# Nanobody design against a Terrimonas ferruginea PepSY-like protein

The target is the PepSY-like domain-containing protein from Terrimonas ferruginea.

Target sequence: MKKILLLLLLPLFLLTSCEKEKTIDADDLPASANGFVDTHFPNEGITQVTRVWDDLRISYKVYLTNGARLDFNRQGDIIEMQCHSGLPDSVFPLLVLDYVRTHYPGVFIRGWERDHEIREVKLSNGLKLEFDKHGNFLRIDD

Starting nanobody, numbered sequentially along the chain: QVQLQESGGGLVQPGGSLRLSCAASGTLVSEHIMGWYRQAPGKERELVASITSRGDTFYAESVEGRFTISRDNVKNTLYLQMNSLKPEDTAMYYCRDRKYLSWGQGTQVTVSS

In silico complex, binder last:
């Protein structure tokens, strides 16, 4: 009796877990998220859009044909970007680009993340740098 | 086979207005994210405006308040109303269907005094 009940509850729990992430059409993205993709990645197609529900927050993961992944909050503001082959310059403040080019010649940026006032940048050499929201360098993150 | 044909460009004075049209075939402007892009000489192609299948719009900061994207689903046509034109708006303007990564041939807009 108890073992049969646990087996029935396990499938229901798995179905509930699957509802936290859902593949959606790009047309269901906030207009600003689609605008971001069209502005910074005009030569890339969208391969998948996933809506994520976590702790009463909605976010969107957008996957592009060049392998990039873009994460947006409910409002359609960018919160994270990753691209193994490099992110385009147009997504960064000039201060960030100037800092990386000056201190790490030949290194490109493959990741970006927003956390409150901090902007974390992941370099192709594996270093993580922290900047403020205006693009001023703060520290190397260990 | 998707085909997009832009028209309505021309020479206009600063402060003037133009309406661009994009006639579509092989696709429905109502069913996909559609957009207007522009490319000035020596510059990269940039987004001007986009509209979702639900009618939600997005505008580049440089044109917001002056340009309006719209569509006529019966005529299967996308529009860009351009008001208060500036010399900086001089470019070749392209229509795009994001679903098929299709571009039109372009229509030239020239704003000069």
């Amino acid at each position: 009796m108890k073992k049969i009940l646990l087996l029935l509850l396990l499938p229901l729990f798995l179905l509930t877990s699957c509802e936290k992430e859902k593949t959606i059409d790009a047309d269901d993205l906030p207009a600003s998220a689609n605008g971001f993709v069209d502005t910074h990645f005009p030569n890339e197609g969208i391969t998948q859009v996933t809506r994520v529900w976590d702790d009463l927050r909605i976010s969107y993961k957008v996957y592009l044909t060049n392998g990039a992944r873009l994460d947006f909050n409910r409002q359609g503001d960018i919160i994270e970007m990753q691209c193994h082959s490099g992110l385009p310059d147009s997504v960064f403040p000039l201060l960030v680009l100037d800092y990386v080019r000056t201190h790490y010649p030949g290194v490109f940026i493959r990741g970006w993340e927003r956390d409150h006032e901090i902007r974390e940048v992941k370099l192709s050499n594996g270093l993580k740098l922290e900047f403020d929201k205006h693009g001023n360098f703060l520290r190397i993150d260990d | 086979q998707v085909q997009l044909q832009e028209s309505g460009g021309g020479l206009v004075q600063p402060g003037g207005s133009l309406r661009l049209s994009c006639a579509a075939s092989g696709t429905l402007v109502s069913e996909h994210i559609m957009g207007w892009y522009r490319q000035a000489p020596g510059k990269e192609r940039e987004l001007v405006a986009s509209i979702t299948s639900r009618g939600d719009t997005f505008y580049a900061e440089s044109v917001e308040g002056r340009f309006t994207i719209s569509r006529d689903n019966v005529k299967n046509t996308l529009y860009l109303q351009m008001n208060s034109l500036k010399p900086e708006d001089t470019a070749m303007y392209y229509c795009r269907d994001r679903k098929y990564l299709s571009w039109g041939q372009g229509t030239q807009v020239t704003v000069s005094s």

All structures here are computed, and each effect comes from comparing predicted interfaces, not from measurement.

(1) The first mutant makes I33→M in the binder's CDR1, where isoleucine rests against target A26, D27 and N34. Given this change, the model expects diminished binding, and the starting design remains the incumbent. Methionine keeps only target N34, and binder S53, F58 and R98 lose some packing, although S53 gains a backbone hydrogen bond to target D27. The branched isoleucine probably fits this helical surface better than a flexible chain.

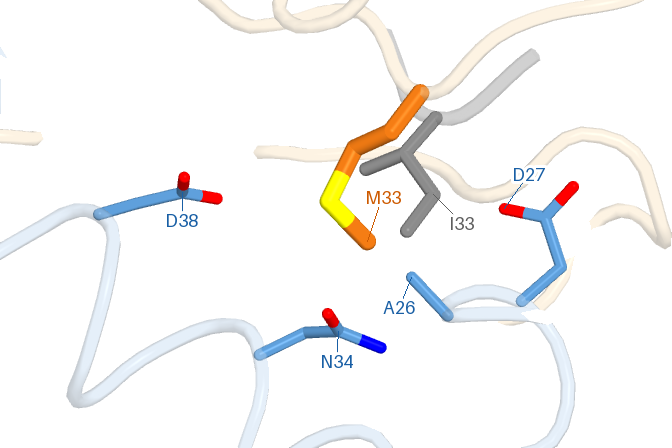
I33→M beside target A26, D27, N34 and D38, with the old side chain gray, the new one orange and target residues blue. Here and below, any dashes link polar atoms that lie close in one sampled model; the text counts only contacts that most of the models share.

(2) I33→T is combined with R98→K in CDR3, where arginine hydrogen-bonds to target N34 and forms a salt bridge with target D38. The pair is predicted to make the nanobody bind far worse, and is dropped. The model cannot place this mutant reliably. Threonine offers less nonpolar surface and lysine lacks arginine's branched hydrogen-bonding head, so either could be responsible.

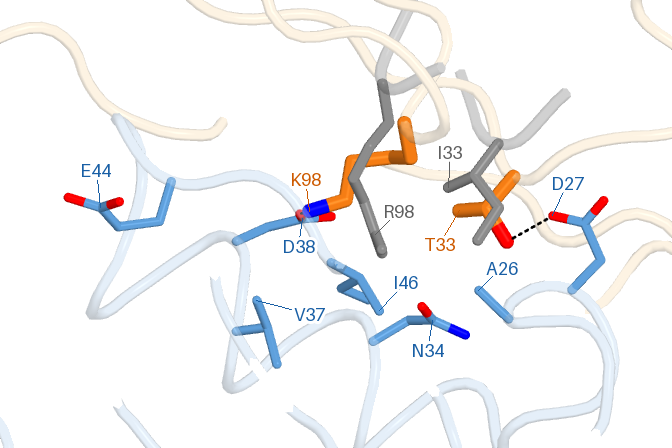
R98→K and I33→T among target A26, D27, N34 and D38.

(3) F58→L changes a CDR2 ring lying on target A31, S32 and G35, while L101→F changes a CDR3 leucine touching target G45. After these changes, the binder is expected to bind far more loosely, so the incumbent stands. No dependable arrangement emerges. A flat ring may suit the small helix residues opposite position 58, but the added bulk at 101 could equally be the cause.

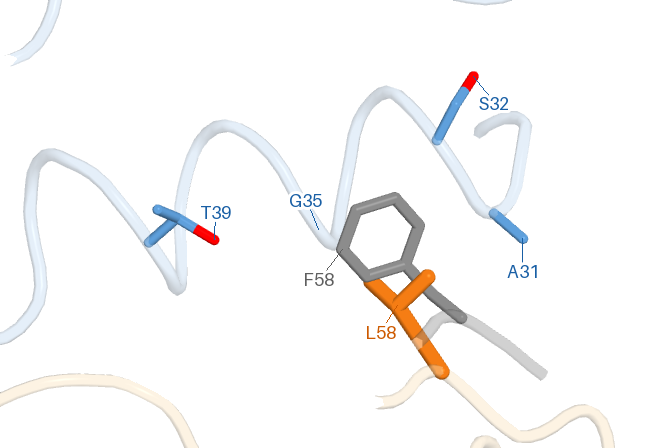
F58→L opposite target A31, S32, G35 and T39.

(4) S50→H enlarges a CDR2 serine that only grazes target D38. Against the incumbent, this mutant is modelled as the weaker binder and is set aside. Histidine hydrogen-bonds to target D38 and meets target N34, but binder I33, L47 and S53 lose their packing against target N34, G35 and D27, respectively. The ring seems to win its contacts at its neighbors' expense.

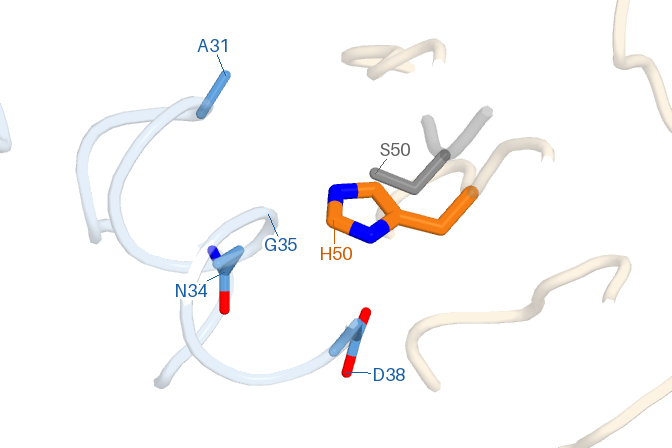
S50→H near target A31, N34, G35 and D38.

(5) T57→I, at a CDR2 position just within reach of target A31, comes with L101→K, opposite target G45. The mutant is predicted to bind much less strongly, and neither change is kept. Its placement is too uncertain for contacts to explain the result.

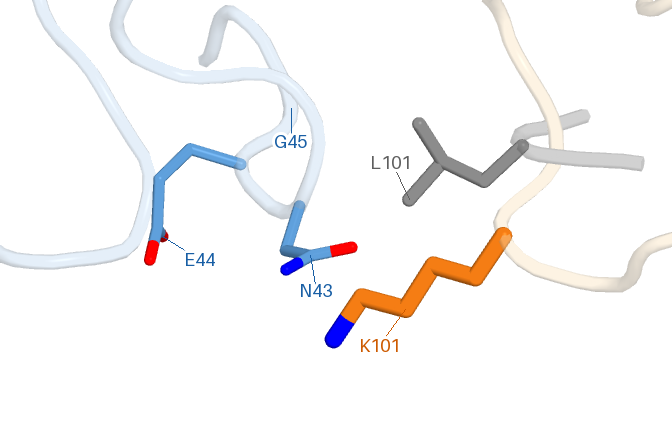
L101→K, laid onto the earlier design's pose, with target N43, E44 and G45.

(6) R54→K replaces a CDR2 arginine that brushes target D27, D28 and L29, and L101→M replaces the leucine on target G45. Given both changes, the model expects improved binding, and this mutant becomes the incumbent. Lysine forms a salt bridge with target D28, and methionine covers target E44 as well as G45, though binder R98 loses packing against target N34. Better charge pairing or a pliable chain along the target loop could account for the gain.

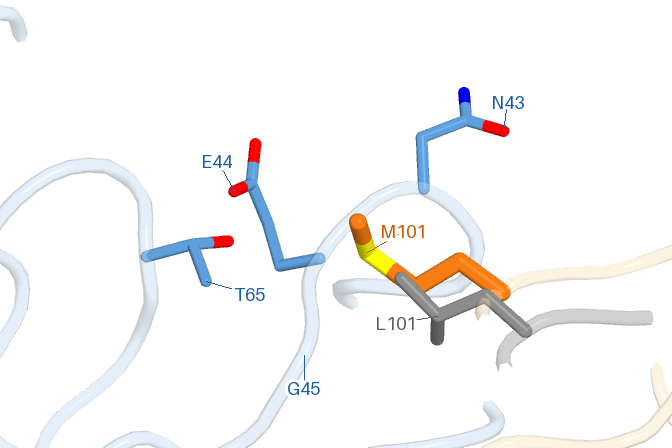
L101→M alongside target N43, E44, G45 and T65.

(7) T52→R alters a CDR2 threonine set against target D27, and M101→Y alters the methionine on target E44 and G45. Together they are predicted to make binding far worse, and both are discarded. The model settles on no trustworthy complex. Both mutants with a ring at 101 fare badly, but each carries a second change, so an aversion to aromatics there is only a possibility.

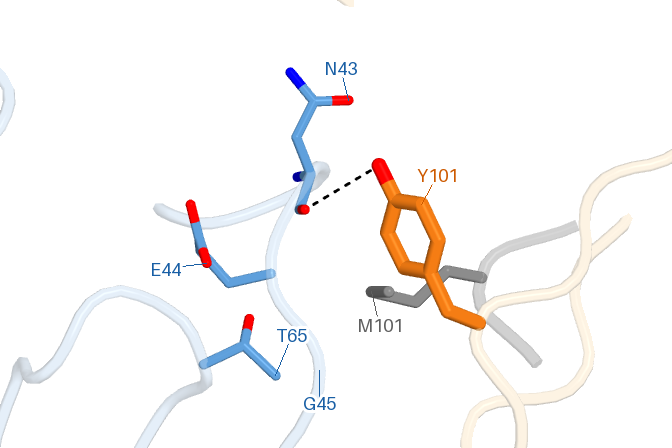
M101→Y alongside target N43, E44, G45 and T65.

(8) T52→I changes only the threonine against target D27. After this change, the binder is expected to bind more tightly, and isoleucine is carried forward. It makes only glancing contact with target D27, L29, A31 and N34. Binder K54 loses its salt bridge, and binder Y37 loses a hydrogen bond to the backbone of target D38. The contacts do not explain the gain, though the site may prefer a nonpolar side chain.

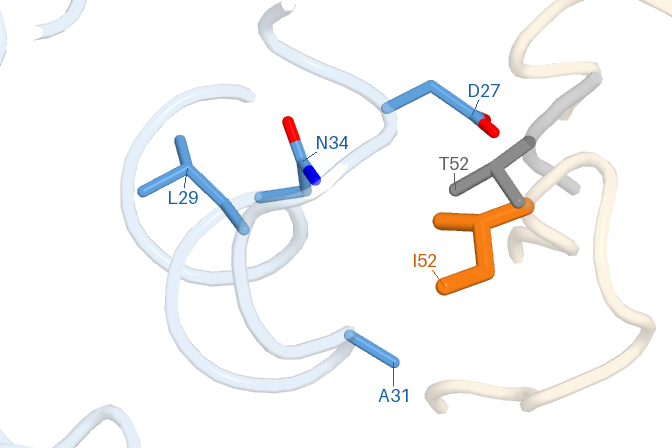
T52→I facing target D27, L29, A31 and N34.

(9) I33→Y replaces the isoleucine on target A26, D27 and N34, and D56→M replaces a CDR2 aspartate skimming target A31. Compared with the incumbent, the mutant's computed binding is far weaker, so it goes no further. Tyrosine retains only target N34 and methionine stays peripheral, although binder Y37 gains contact with target D38 and P42. The lost coverage of target A26 and D27 echoes I33→M and suggests trouble at 33, without clearing the change at 56.

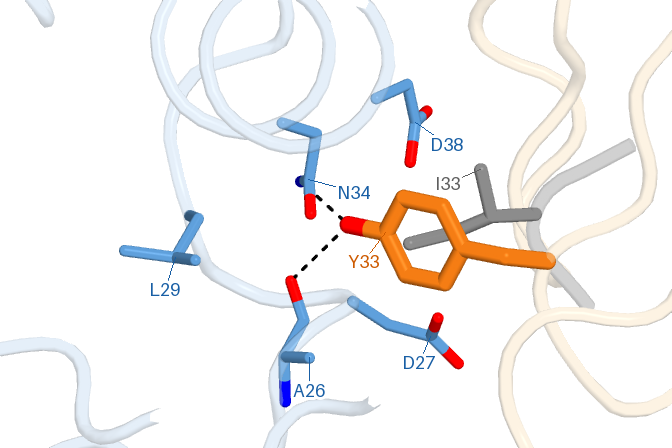
I33→Y beside target A26, D27, L29, N34 and D38.

(10) S53→N changes a CDR2 serine with hydrogen bonds to target D27, including one involving backbone, and F58→W enlarges the ring on target A31, S32 and G35. This mutant is predicted to bind much less strongly, and the incumbent stays. Tryptophan covers the same residues, while asparagine still hydrogen-bonds to target D27 but loses the backbone bond. That loss or the larger ring may outweigh new contacts from binder Y37 and M101.

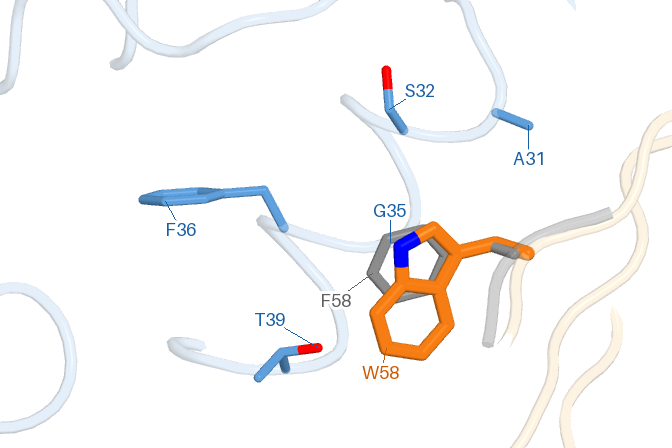
F58→W opposite target A31, S32, G35, F36 and T39.

(11) D56→S, at the fringe near target A31, accompanies R98→N, which replaces the arginine bonded to target N34 and D38. Given this pair, the model expects greatly diminished binding, and neither is retained. There is no reliable structure to inspect. Both mutants lacking R98 behave this way, which suggests that its reach and charged head matter, though neither isolates it.

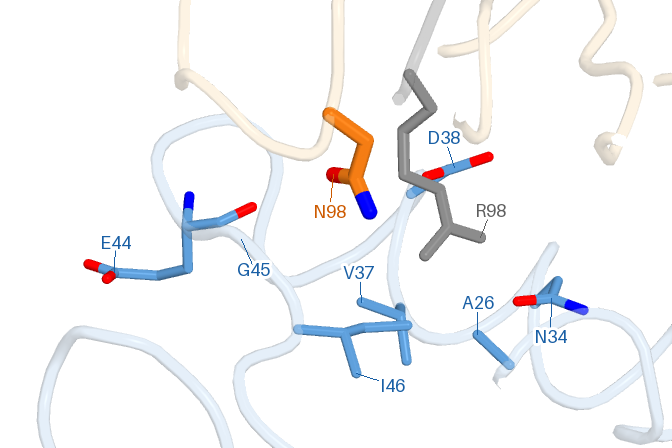
R98→N with target N34, V37, D38 and E44 through I46.

(12) S53→N now appears alone, replacing the serine hydrogen-bonded to target D27. The change is predicted to make the nanobody bind worse, so serine stays. Asparagine leans on target D27 without the hydrogen bonds, suggesting that the short hydroxyl has the better geometry. The larger drop in mutant 10 implies that F58→W adds a cost there.

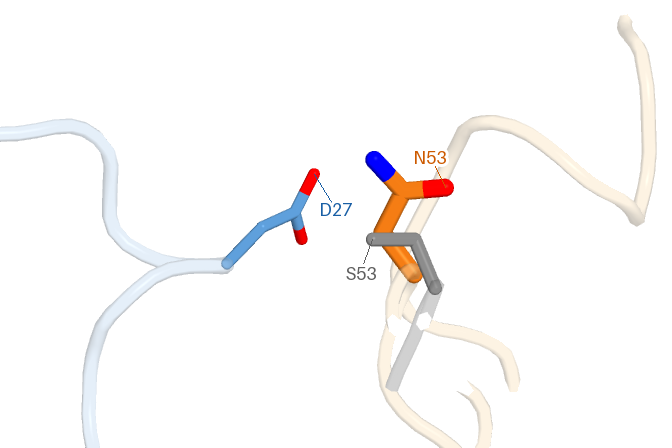
S53→N next to target D27.

(13) I52→M changes the isoleucine loosely facing target D27, L29, A31 and N34. With it, R96→W replaces a CDR3 arginine that forms a salt bridge with target D38 and hydrogen-bonds to the backbone of target P42. After these changes, the binder is expected to bind more tightly, and both enter the incumbent. Methionine settles against target A31 and N34, and tryptophan against target D38. In the binder's framework, Y37 gains a hydrogen bond to the target D38 backbone and contact with target P42, and L47 reaches target T39, while in CDR1, I33 loses target A26. Broader packing may outweigh the lost salt bridge, but neither change can be credited alone.

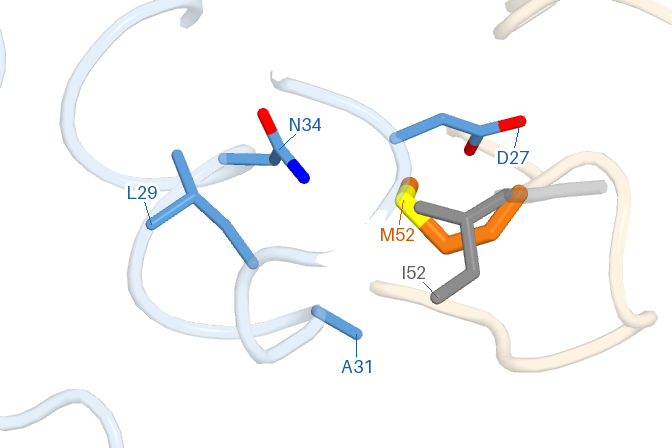
I52→M facing target D27, L29, A31 and N34.

(14) M52→T restores the starting residue where methionine meets target A31 and N34, and Y100→G removes a CDR3 ring with no consistent target contact. Against the incumbent, this mutant is modelled as far weaker and is dropped. Threonine only skims target D27 and N34, and glycine makes no lasting contact. Binder S53 loses its backbone hydrogen bond, though binder L47 and F58 gain some packing. Lost nonpolar contact at 52 would agree with mutant 8, and glycine may also loosen CDR3.

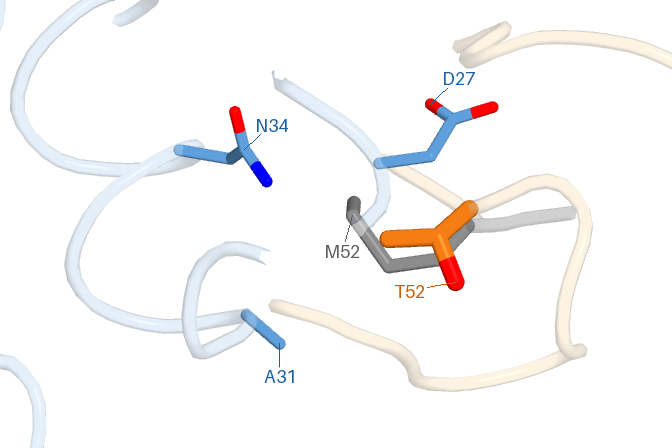
M52→T facing target D27, A31 and N34.

(15) S53→Y puts a ring in place of the serine bonded to target D27. The mutant is predicted to bind less strongly, leaving the incumbent unchanged. Tyrosine lies against target D27 without hydrogen bonding, and binder L47 gains contact with target G35. As with asparagine, a larger side chain seems unable to reproduce serine's close polar fit.

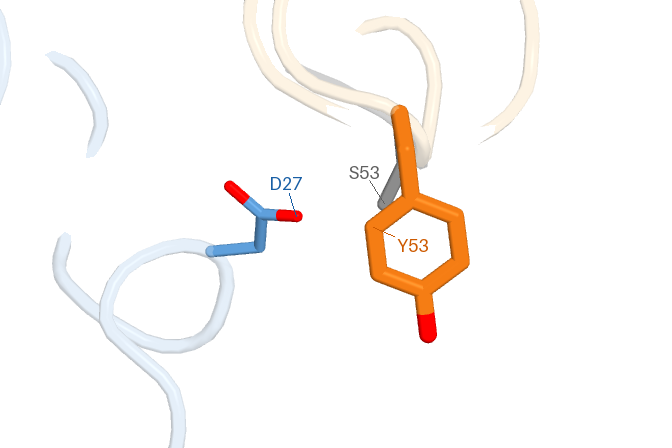
S53→Y next to target D27.

The best design is mutant 13, which differs from the start by T52→M, R54→K, R96→W and L101→M. It is predicted to bind far better than the starting nanobody, and its interface is modelled with confidence.

Final sequence: QVQLQESGGGLVQPGGSLRLSCAASGTLVSEHIMGWYRQAPGKERELVASIMSKGDTFYAESVEGRFTISRDNVKNTLYLQMNSLKPEDTAMYYCWDRKYMSWGQGTQVTVSS

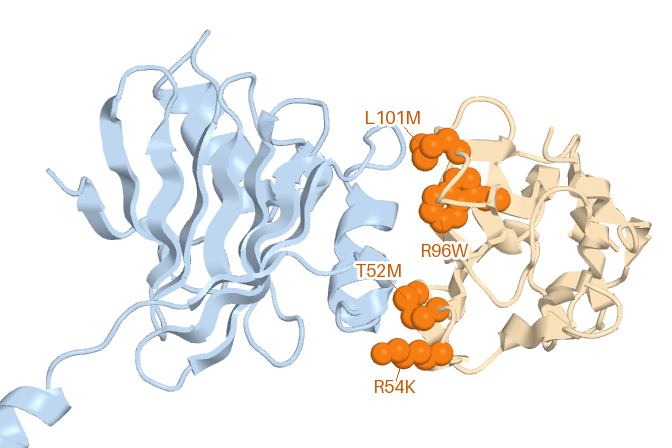
The final complex, with the target pale blue, the binder pale orange and side chains that differ from the start as orange spheres.

The predictions favor a binder that covers the target's helical surface from A26 to T39 with nonpolar side chains and supplies polar partners for its aspartates. The small binder S53 hydrogen-bonds to target D27, and the long, positive R98 engages target N34 and D38. Binder K54 pairs with target D28 in the final model, though that bridge comes and goes.

For packing, the favored binder has a branched I33 on target D27 and N34, a nonpolar M52 on target A31 and N34, and a flat F58 on target S32 and G35. Binder W96 and framework Y37 and L47 gather around target D38, while framework R45 hydrogen-bonds to target N43. The support for binder M52, K54, W96 and M101 comes only from paired changes.

On the binder, single changes argue against methionine at 33, histidine at 50, and asparagine or tyrosine at 53. Paired changes warn, less certainly, against replacing F58, R98 or Y100, or placing arginine at 52 or a ring or lysine at 101.